Designing a minibinder against YukD

The target is the type VII secretion system (Wss) protein YukD from Lewinellaceae.

Target sequence: MSDFLNIVVRVMPGGEQLDVELPRFSTGQEILEGLLSENVAPRQTQQGEPLFYELISKTGNVRIEDHKTLHDLGIHDGETILLVPDLVAGSRIDR

Starting binder: MTREELIRVFETFEDMEALQRAADRYPSTEEFLELGRQALRKLKREGREESYRILKRFLLREFGPRVKNPRQ

The predicted pose of the binder on its target:
Amino acid sequence: MSDFLNIVVRVMPGGEQLDVELPRFSTGQEILEGLLSENVAPRQTQQGEPLFYELISKTGNVRIEDHKTLHDLGIHDGETILLVPDLVAGSRIDR
Amino acid sequence: MTREELIRVFETFEDMEALQRAADRYPSTEEFLELGRQALRKLKREGREESYRILKRFLLREFGPRVKNPRQ
């Protein structure tokens, strides 16, 4: 069993897709930090406000929590994971 | 390599080469990363900034995401 999963990361809102290898045993927080260190998405708005992201499994429609690993969540090779900005400062999504 | 030996490596390493040798010898990647996270927290608490940076950089290099196709 490989330590890495072949994953398609879809960078939202633009929808760009990246072919990545994600570590099976790294936590959601570590994966986010690693992806952002690769400059796959901006860390600030054009106005200089910080942007925060979350990871969402498209197949399971579940958030990849900061302290859980892909292994913990049962994420499989070939899945799509969304990198979604957390728009805290704007309008909130209706329930 | 045993769990205790790996803990000792995280306490005494001087460079990434020592970390690489441990990663090559330790059988469980899951446990290696768990102990690595614990070591990072300990190094930060103790103010051992240089060791913290080396370990953090090593873990990211060896076990971080790898973008294969950076087409945007």

All structures and effects described here are computed predictions for the binding interface, not measurements.

The first candidate changes the binder's arginine 37 to lysine, phenylalanine 63 to leucine, lysine 68 to histidine and proline 70 to isoleucine. Predicted affinity falls sharply relative to the starting design, our initial reference. In that design, Arg37 in the third helix forms a salt bridge with target Glu30, and Lys68 in the binder's strand pairs with the backbone of target Asp19. The candidate cannot be placed reliably on the target, so no single swap can be blamed.

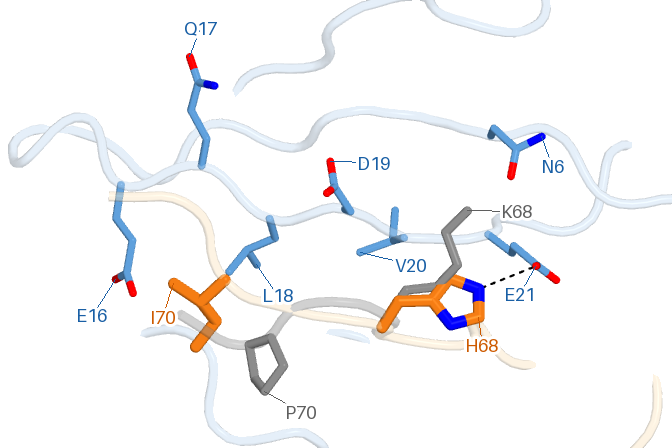
The swaps of lysine 68 to histidine and proline 70 to isoleucine are shown near target Asn6 and Glu16 through Glu21, with old side chains gray, new ones orange and target residues blue. The close-ups each come from a single predicted structure, whose polar contacts are dashed; a bond that most other predictions lack is treated as absent in the text.

A binder carrying lysine 56 to phenylalanine, phenylalanine 63 to glycine, arginine 66 to aspartate and asparagine 69 to glutamine shows a large predicted loss of affinity. Its binding position is uncertain. Phenylalanine cannot make the salt bridge from the fourth helix to target Glu33, and aspartate puts a negative charge where the strand meets target Glu21. Either could plausibly hurt.

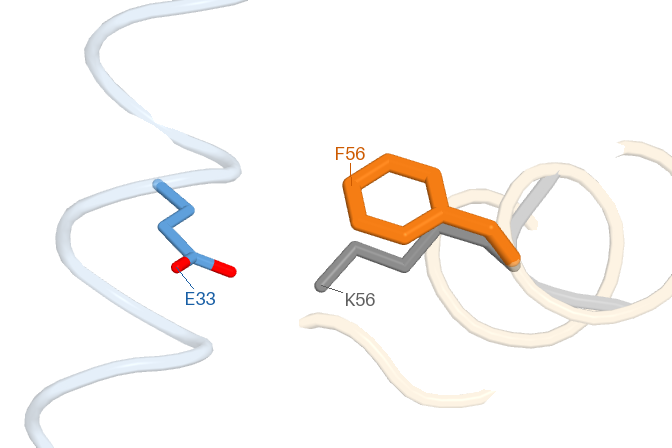
Lysine 56 to phenylalanine is shown beside target Glu33, with the candidate overlaid on the earlier pose.

For proline 70 to arginine, the predicted direction of binding is upward. The proline, in the binder's strand, only grazes target Leu18, whereas arginine rests against it, and binder Arg66 gains a salt bridge to target Glu21. A long, positive side chain probably suits this acidic surface, and removing proline may also ease the strand's geometry. This candidate becomes the reference.

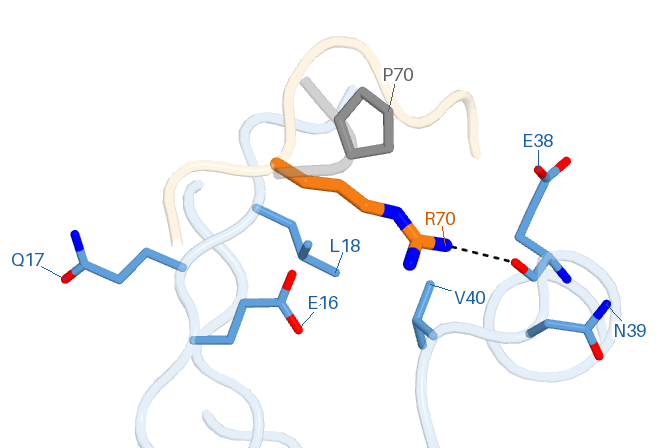
Proline 70 to arginine is shown with target Glu16, Leu18, Glu38 and Asn39.

With arginine 37 to glutamine, lysine 56 to alanine, phenylalanine 63 to leucine and lysine 68 to glutamate, binding drops steeply in the model. No dependable pose emerges. The swaps strip away positive charges that face target Glu30, Glu33 and Glu21, a likely cause, though their separate effects are unknown.

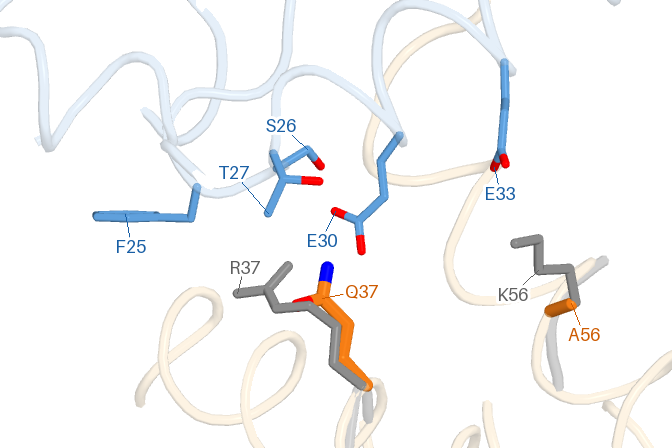
Arginine 37 to glutamine and lysine 56 to alanine are overlaid on the earlier pose near target Thr27, Glu30 and Glu33.

Changing arginine 71 to histidine, near the end of the strand, gives a predicted affinity that roughly matches the reference. Both residues pair with the backbone of target Gln17 and lie against that residue. A hydrogen bond replaces the salt bridge to target Asp19, apparently an even trade. The reference keeps its arginine.

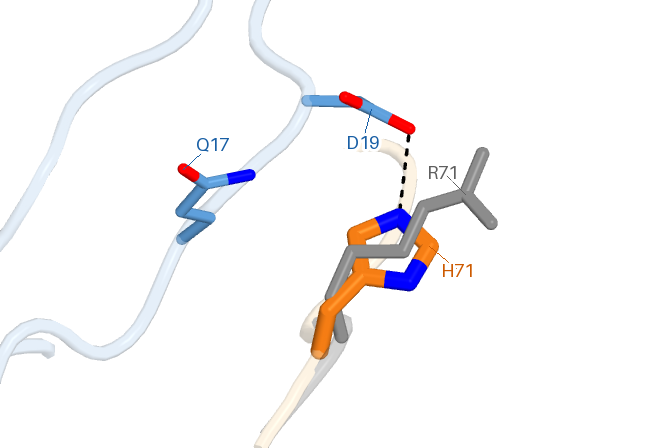
Arginine 71 to histidine is shown with target Gln17 and Asp19.

Compared with the reference, the binder carrying arginine 37 to histidine is predicted to bind far more weakly. Histidine still touches target Thr27 but loses both the packing and the salt bridge with target Glu30. Shorter and mostly uncharged, it seems unable to cover the same ground.

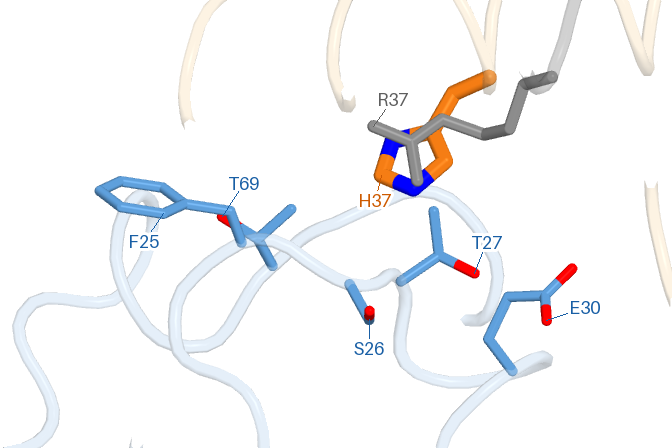
Arginine 37 to histidine is shown with target Phe25, Thr27 and Glu30.

Phenylalanine 63 to tryptophan, in the fourth helix, moves predicted binding upward. The backbone hydrogen bond to target Ser26 persists, and the larger ring now reaches target Phe4. That added aromatic contact probably explains the gain, and Trp63 joins Arg70 in the reference.

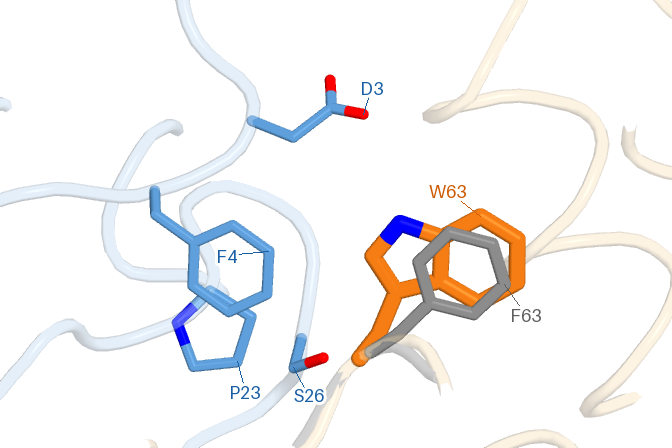
Phenylalanine 63 to tryptophan is shown with target Asp3, Phe4, Pro23 and Ser26.

When lysine 68 changes to arginine, modelled binding holds about steady. The hydrogen bond to target Asn6 disappears, but backbone pairing with target Asp19 and packing on Asp19 and Glu21 remain. Either long, basic residue appears to serve, and lysine stays.

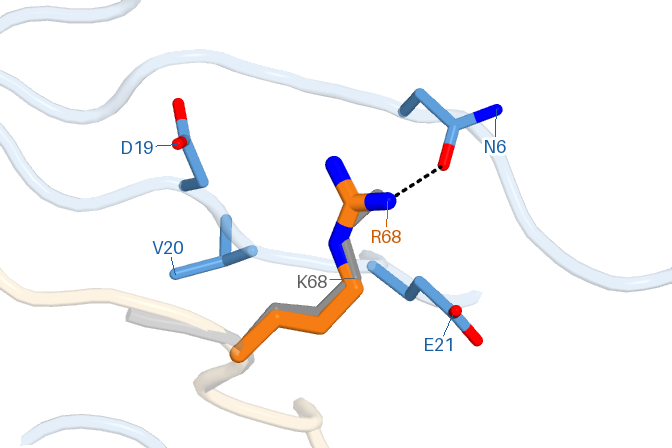
Lysine 68 to arginine is shown with target Asn6, Asp19 and Glu21.

The swap of threonine 29 to lysine, in the third helix, greatly decreases predicted affinity. Threonine hydrogen bonds to target Asp3 and nestles against it and target Phe25, while lysine hardly reaches Asp3. Binder Arg37 also loses its packing on target Glu30, and binder Arg66 its salt bridge. An opposite charge evidently cannot make up for a poor fit.

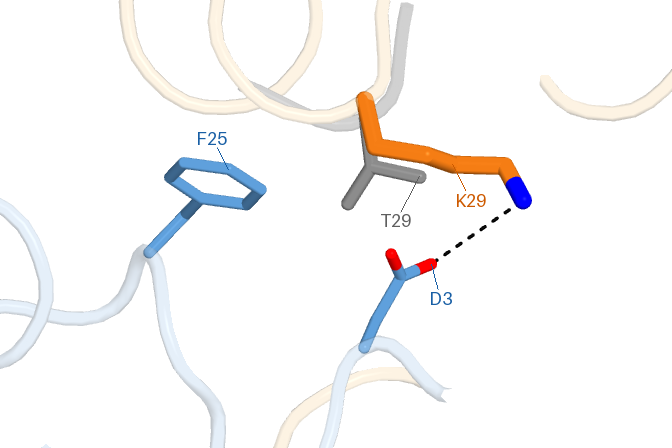
Threonine 29 to lysine is shown with target Asp3 and Phe25.

The binder carrying proline 65 to phenylalanine shows a large loss of predicted affinity. Proline sits in the loop before the strand, against target Leu22, Ile31, Gly34 and Leu35. Phenylalanine gains target Val20 but loses Ile31, and contacts along the binder's third helix rearrange. The bulkier ring may change how the whole binder sits.

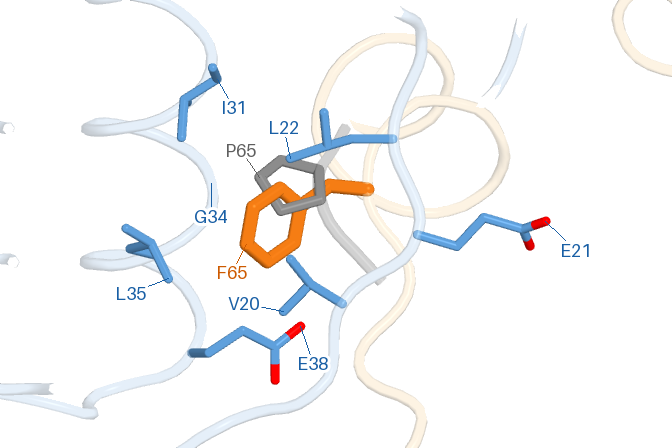
Proline 65 to phenylalanine is shown with target Val20, Leu22, Ile31, Gly34 and Leu35.

For glutamate 30 to aspartate, glycine 64 to alanine, proline 65 to alanine and valine 67 to lysine together, the computed trend in binding is steeply downward. The model finds no convincing placement. Altering the loop and putting a charge where Val67 meets target Val20 are both plausible causes, but this candidate cannot separate them.

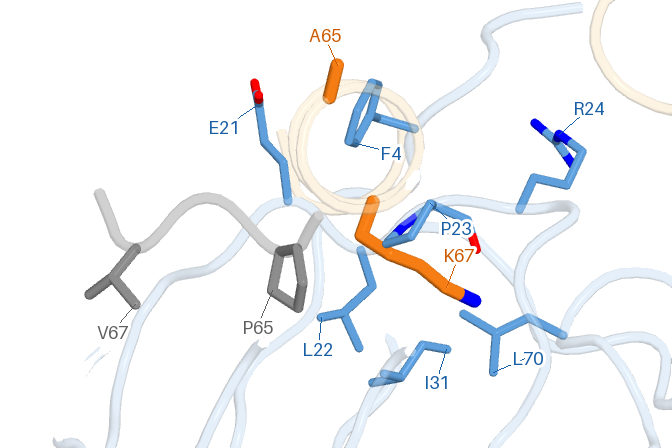
Proline 65 to alanine and valine 67 to lysine are overlaid on the earlier pose near target Glu21, Leu22, Pro23 and Ile31.

With threonine 29 to serine, glycine 36 to alanine, asparagine 69 to glutamine and arginine 71 to histidine, modelled binding rises. Ser29 keeps the hydrogen bond to target Asp3 with less packing, and Gln69 keeps only the backbone pairing with target Asp19. His71 packs against Asp19 and hydrogen bonds to it, while binder Trp63 gains contact with target Pro23. Ala36 makes no lasting target contact, though alanine may steady its helix. The contacts do not single out a cause, and the histidine swap was neutral alone. All four swaps enter the reference.

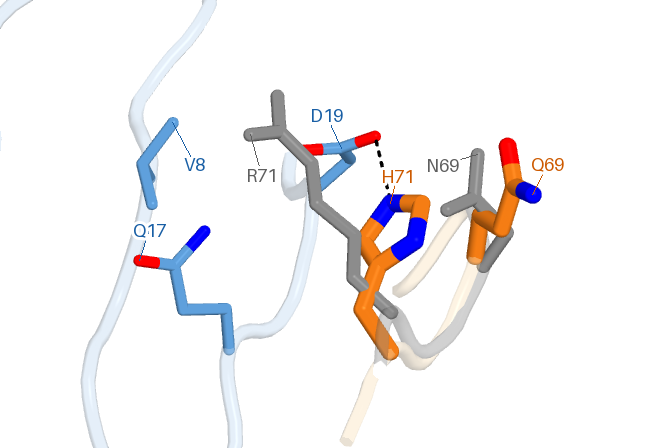
Arginine 71 to histidine and asparagine 69 to glutamine are shown with target Val8, Gln17 and Asp19.

Leucine 33 to methionine, in the third helix, leaves predicted affinity level with the reference. Both hydrophobic side chains lean on target Phe25, and the contact with target Pro23 merely passes from binder Trp63 to Pro65. Leucine is retained.

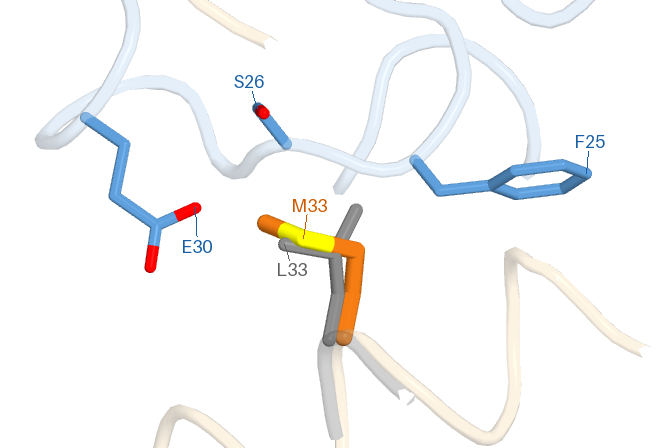
Leucine 33 to methionine is shown with target Phe25, Ser26 and Glu30.

A binder carrying serine 29 to asparagine, valine 67 to phenylalanine, glutamine 69 to lysine and arginine 70 to isoleucine is predicted to bind much less well. Asn29 and Lys69 preserve the existing hydrogen bonds, and Phe67 adds contact with target Leu35 and Val40. However, Ile70 gives up arginine's salt bridge to target Glu16 and its hydrogen bond to the backbone of target Asn39. Binder Trp63, Pro65 and Arg66 also lose contacts. The extra hydrophobic packing apparently fails to offset these losses, though no swap is isolated.

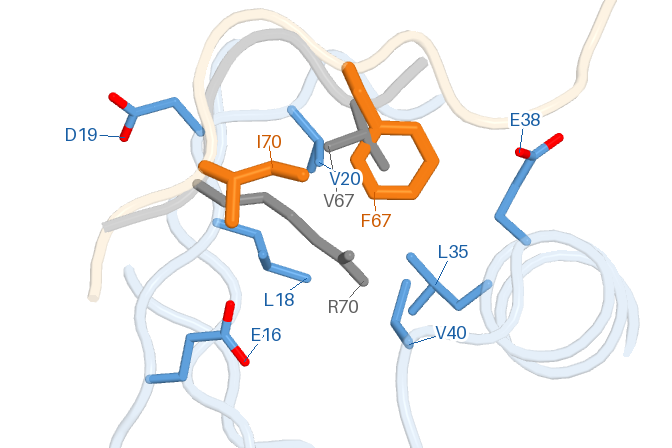
Valine 67 to phenylalanine and arginine 70 to isoleucine are shown with target Glu16, Leu18, Val20, Leu35 and Val40.

Proline 65 to isoleucine sends predicted binding sharply downward. Like phenylalanine, isoleucine loses target Ile31. Binder Lys56 also loses its salt bridge, and Arg37 its packing on target Glu30. Hydrophobicity alone seems insufficient here, and proline's compact, rigid ring probably sets the loop's fit.

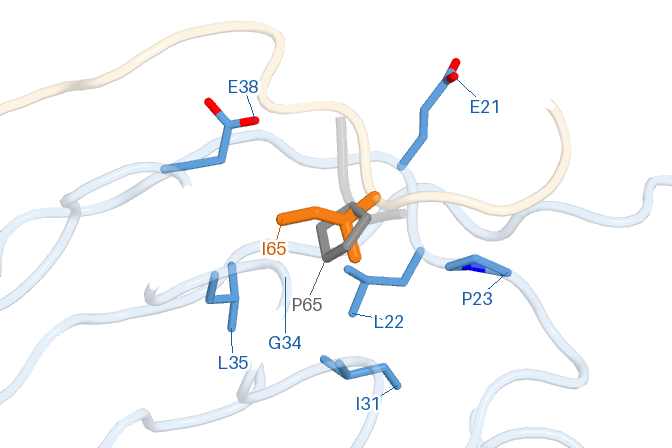
Proline 65 to isoleucine is shown with target Leu22, Ile31, Gly34 and Leu35.

When the binder's glutamate 30 changes to lysine, modelled binding stays about the same. Either side chain extends from the third helix onto target Phe25. Lysine removes the like-charge pairing with target Asp72, but that repulsion appears to cost little. The reference is unchanged.

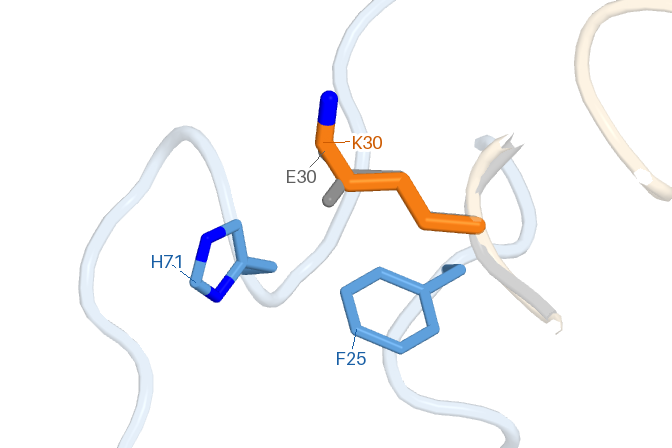
Glutamate 30 to lysine is shown with target Phe25 and His71.

The swap of arginine 37 to lysine decreases predicted affinity by a wide margin. Lysine keeps the salt bridge to target Glu30 but loses the packing on target Thr27 and the hydrogen bond to the backbone of target Phe25. Binder Lys56 loses its salt bridge too. Taken with the histidine result, this suggests that the site needs arginine's reach and broad hydrogen-bonding head as well as its charge.

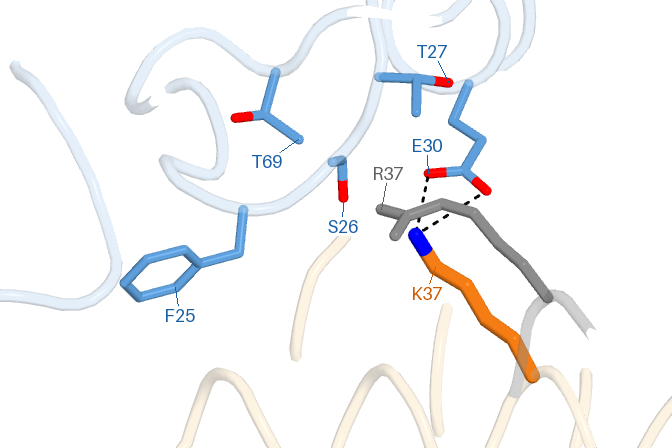
Arginine 37 to lysine is shown with target Phe25, Thr27 and Glu30.

The best design overall carries Ser29, Ala36, Trp63, Gln69, Arg70 and His71. Its interface is modelled with confidence, and it is predicted to bind far better than the starting design.

Final binder: MTREELIRVFETFEDMEALQRAADRYPSSEEFLELARQALRKLKREGREESYRILKRFLLREWGPRVKQRHQ

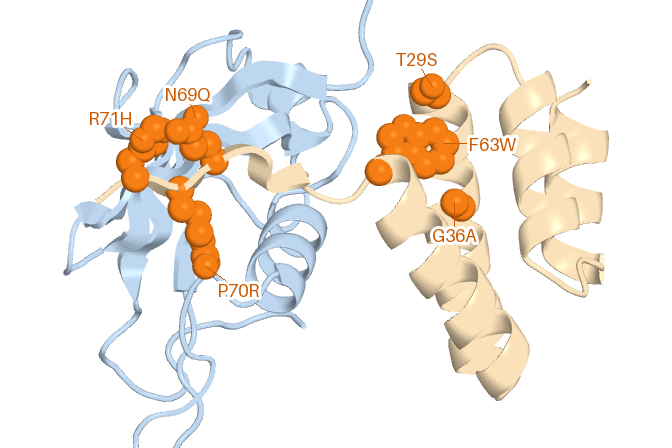
The final complex shows the target in pale blue, the binder in pale orange and the side chains that differ from the start as orange spheres.

The predictions favor a binder strand that pairs with the backbone of target Gln17, Asp19 and Glu21 and carries basic side chains on this acidic surface. Binder position 70 prefers arginine, which reaches target Glu16, Leu18 and Asn39, while position 68 accepts lysine or arginine and position 71 arginine or histidine. Before the strand, the predictions favor Pro65 in the patch around target Leu22 and Ile31, and Trp63 against target Phe4.

On the binder's third helix, they favor Arg37 spanning target Phe25, Thr27 and Glu30, a small hydroxyl side chain at position 29 for target Asp3, and leucine or methionine at position 33. Binder Lys56 and Val67 are sensible to keep, although neither was changed alone. The swaps to avoid, by these predictions, are lysine at position 29, larger hydrophobic residues at position 65, any replacement of Arg37, and combinations that remove several positive charges facing the target's glutamates.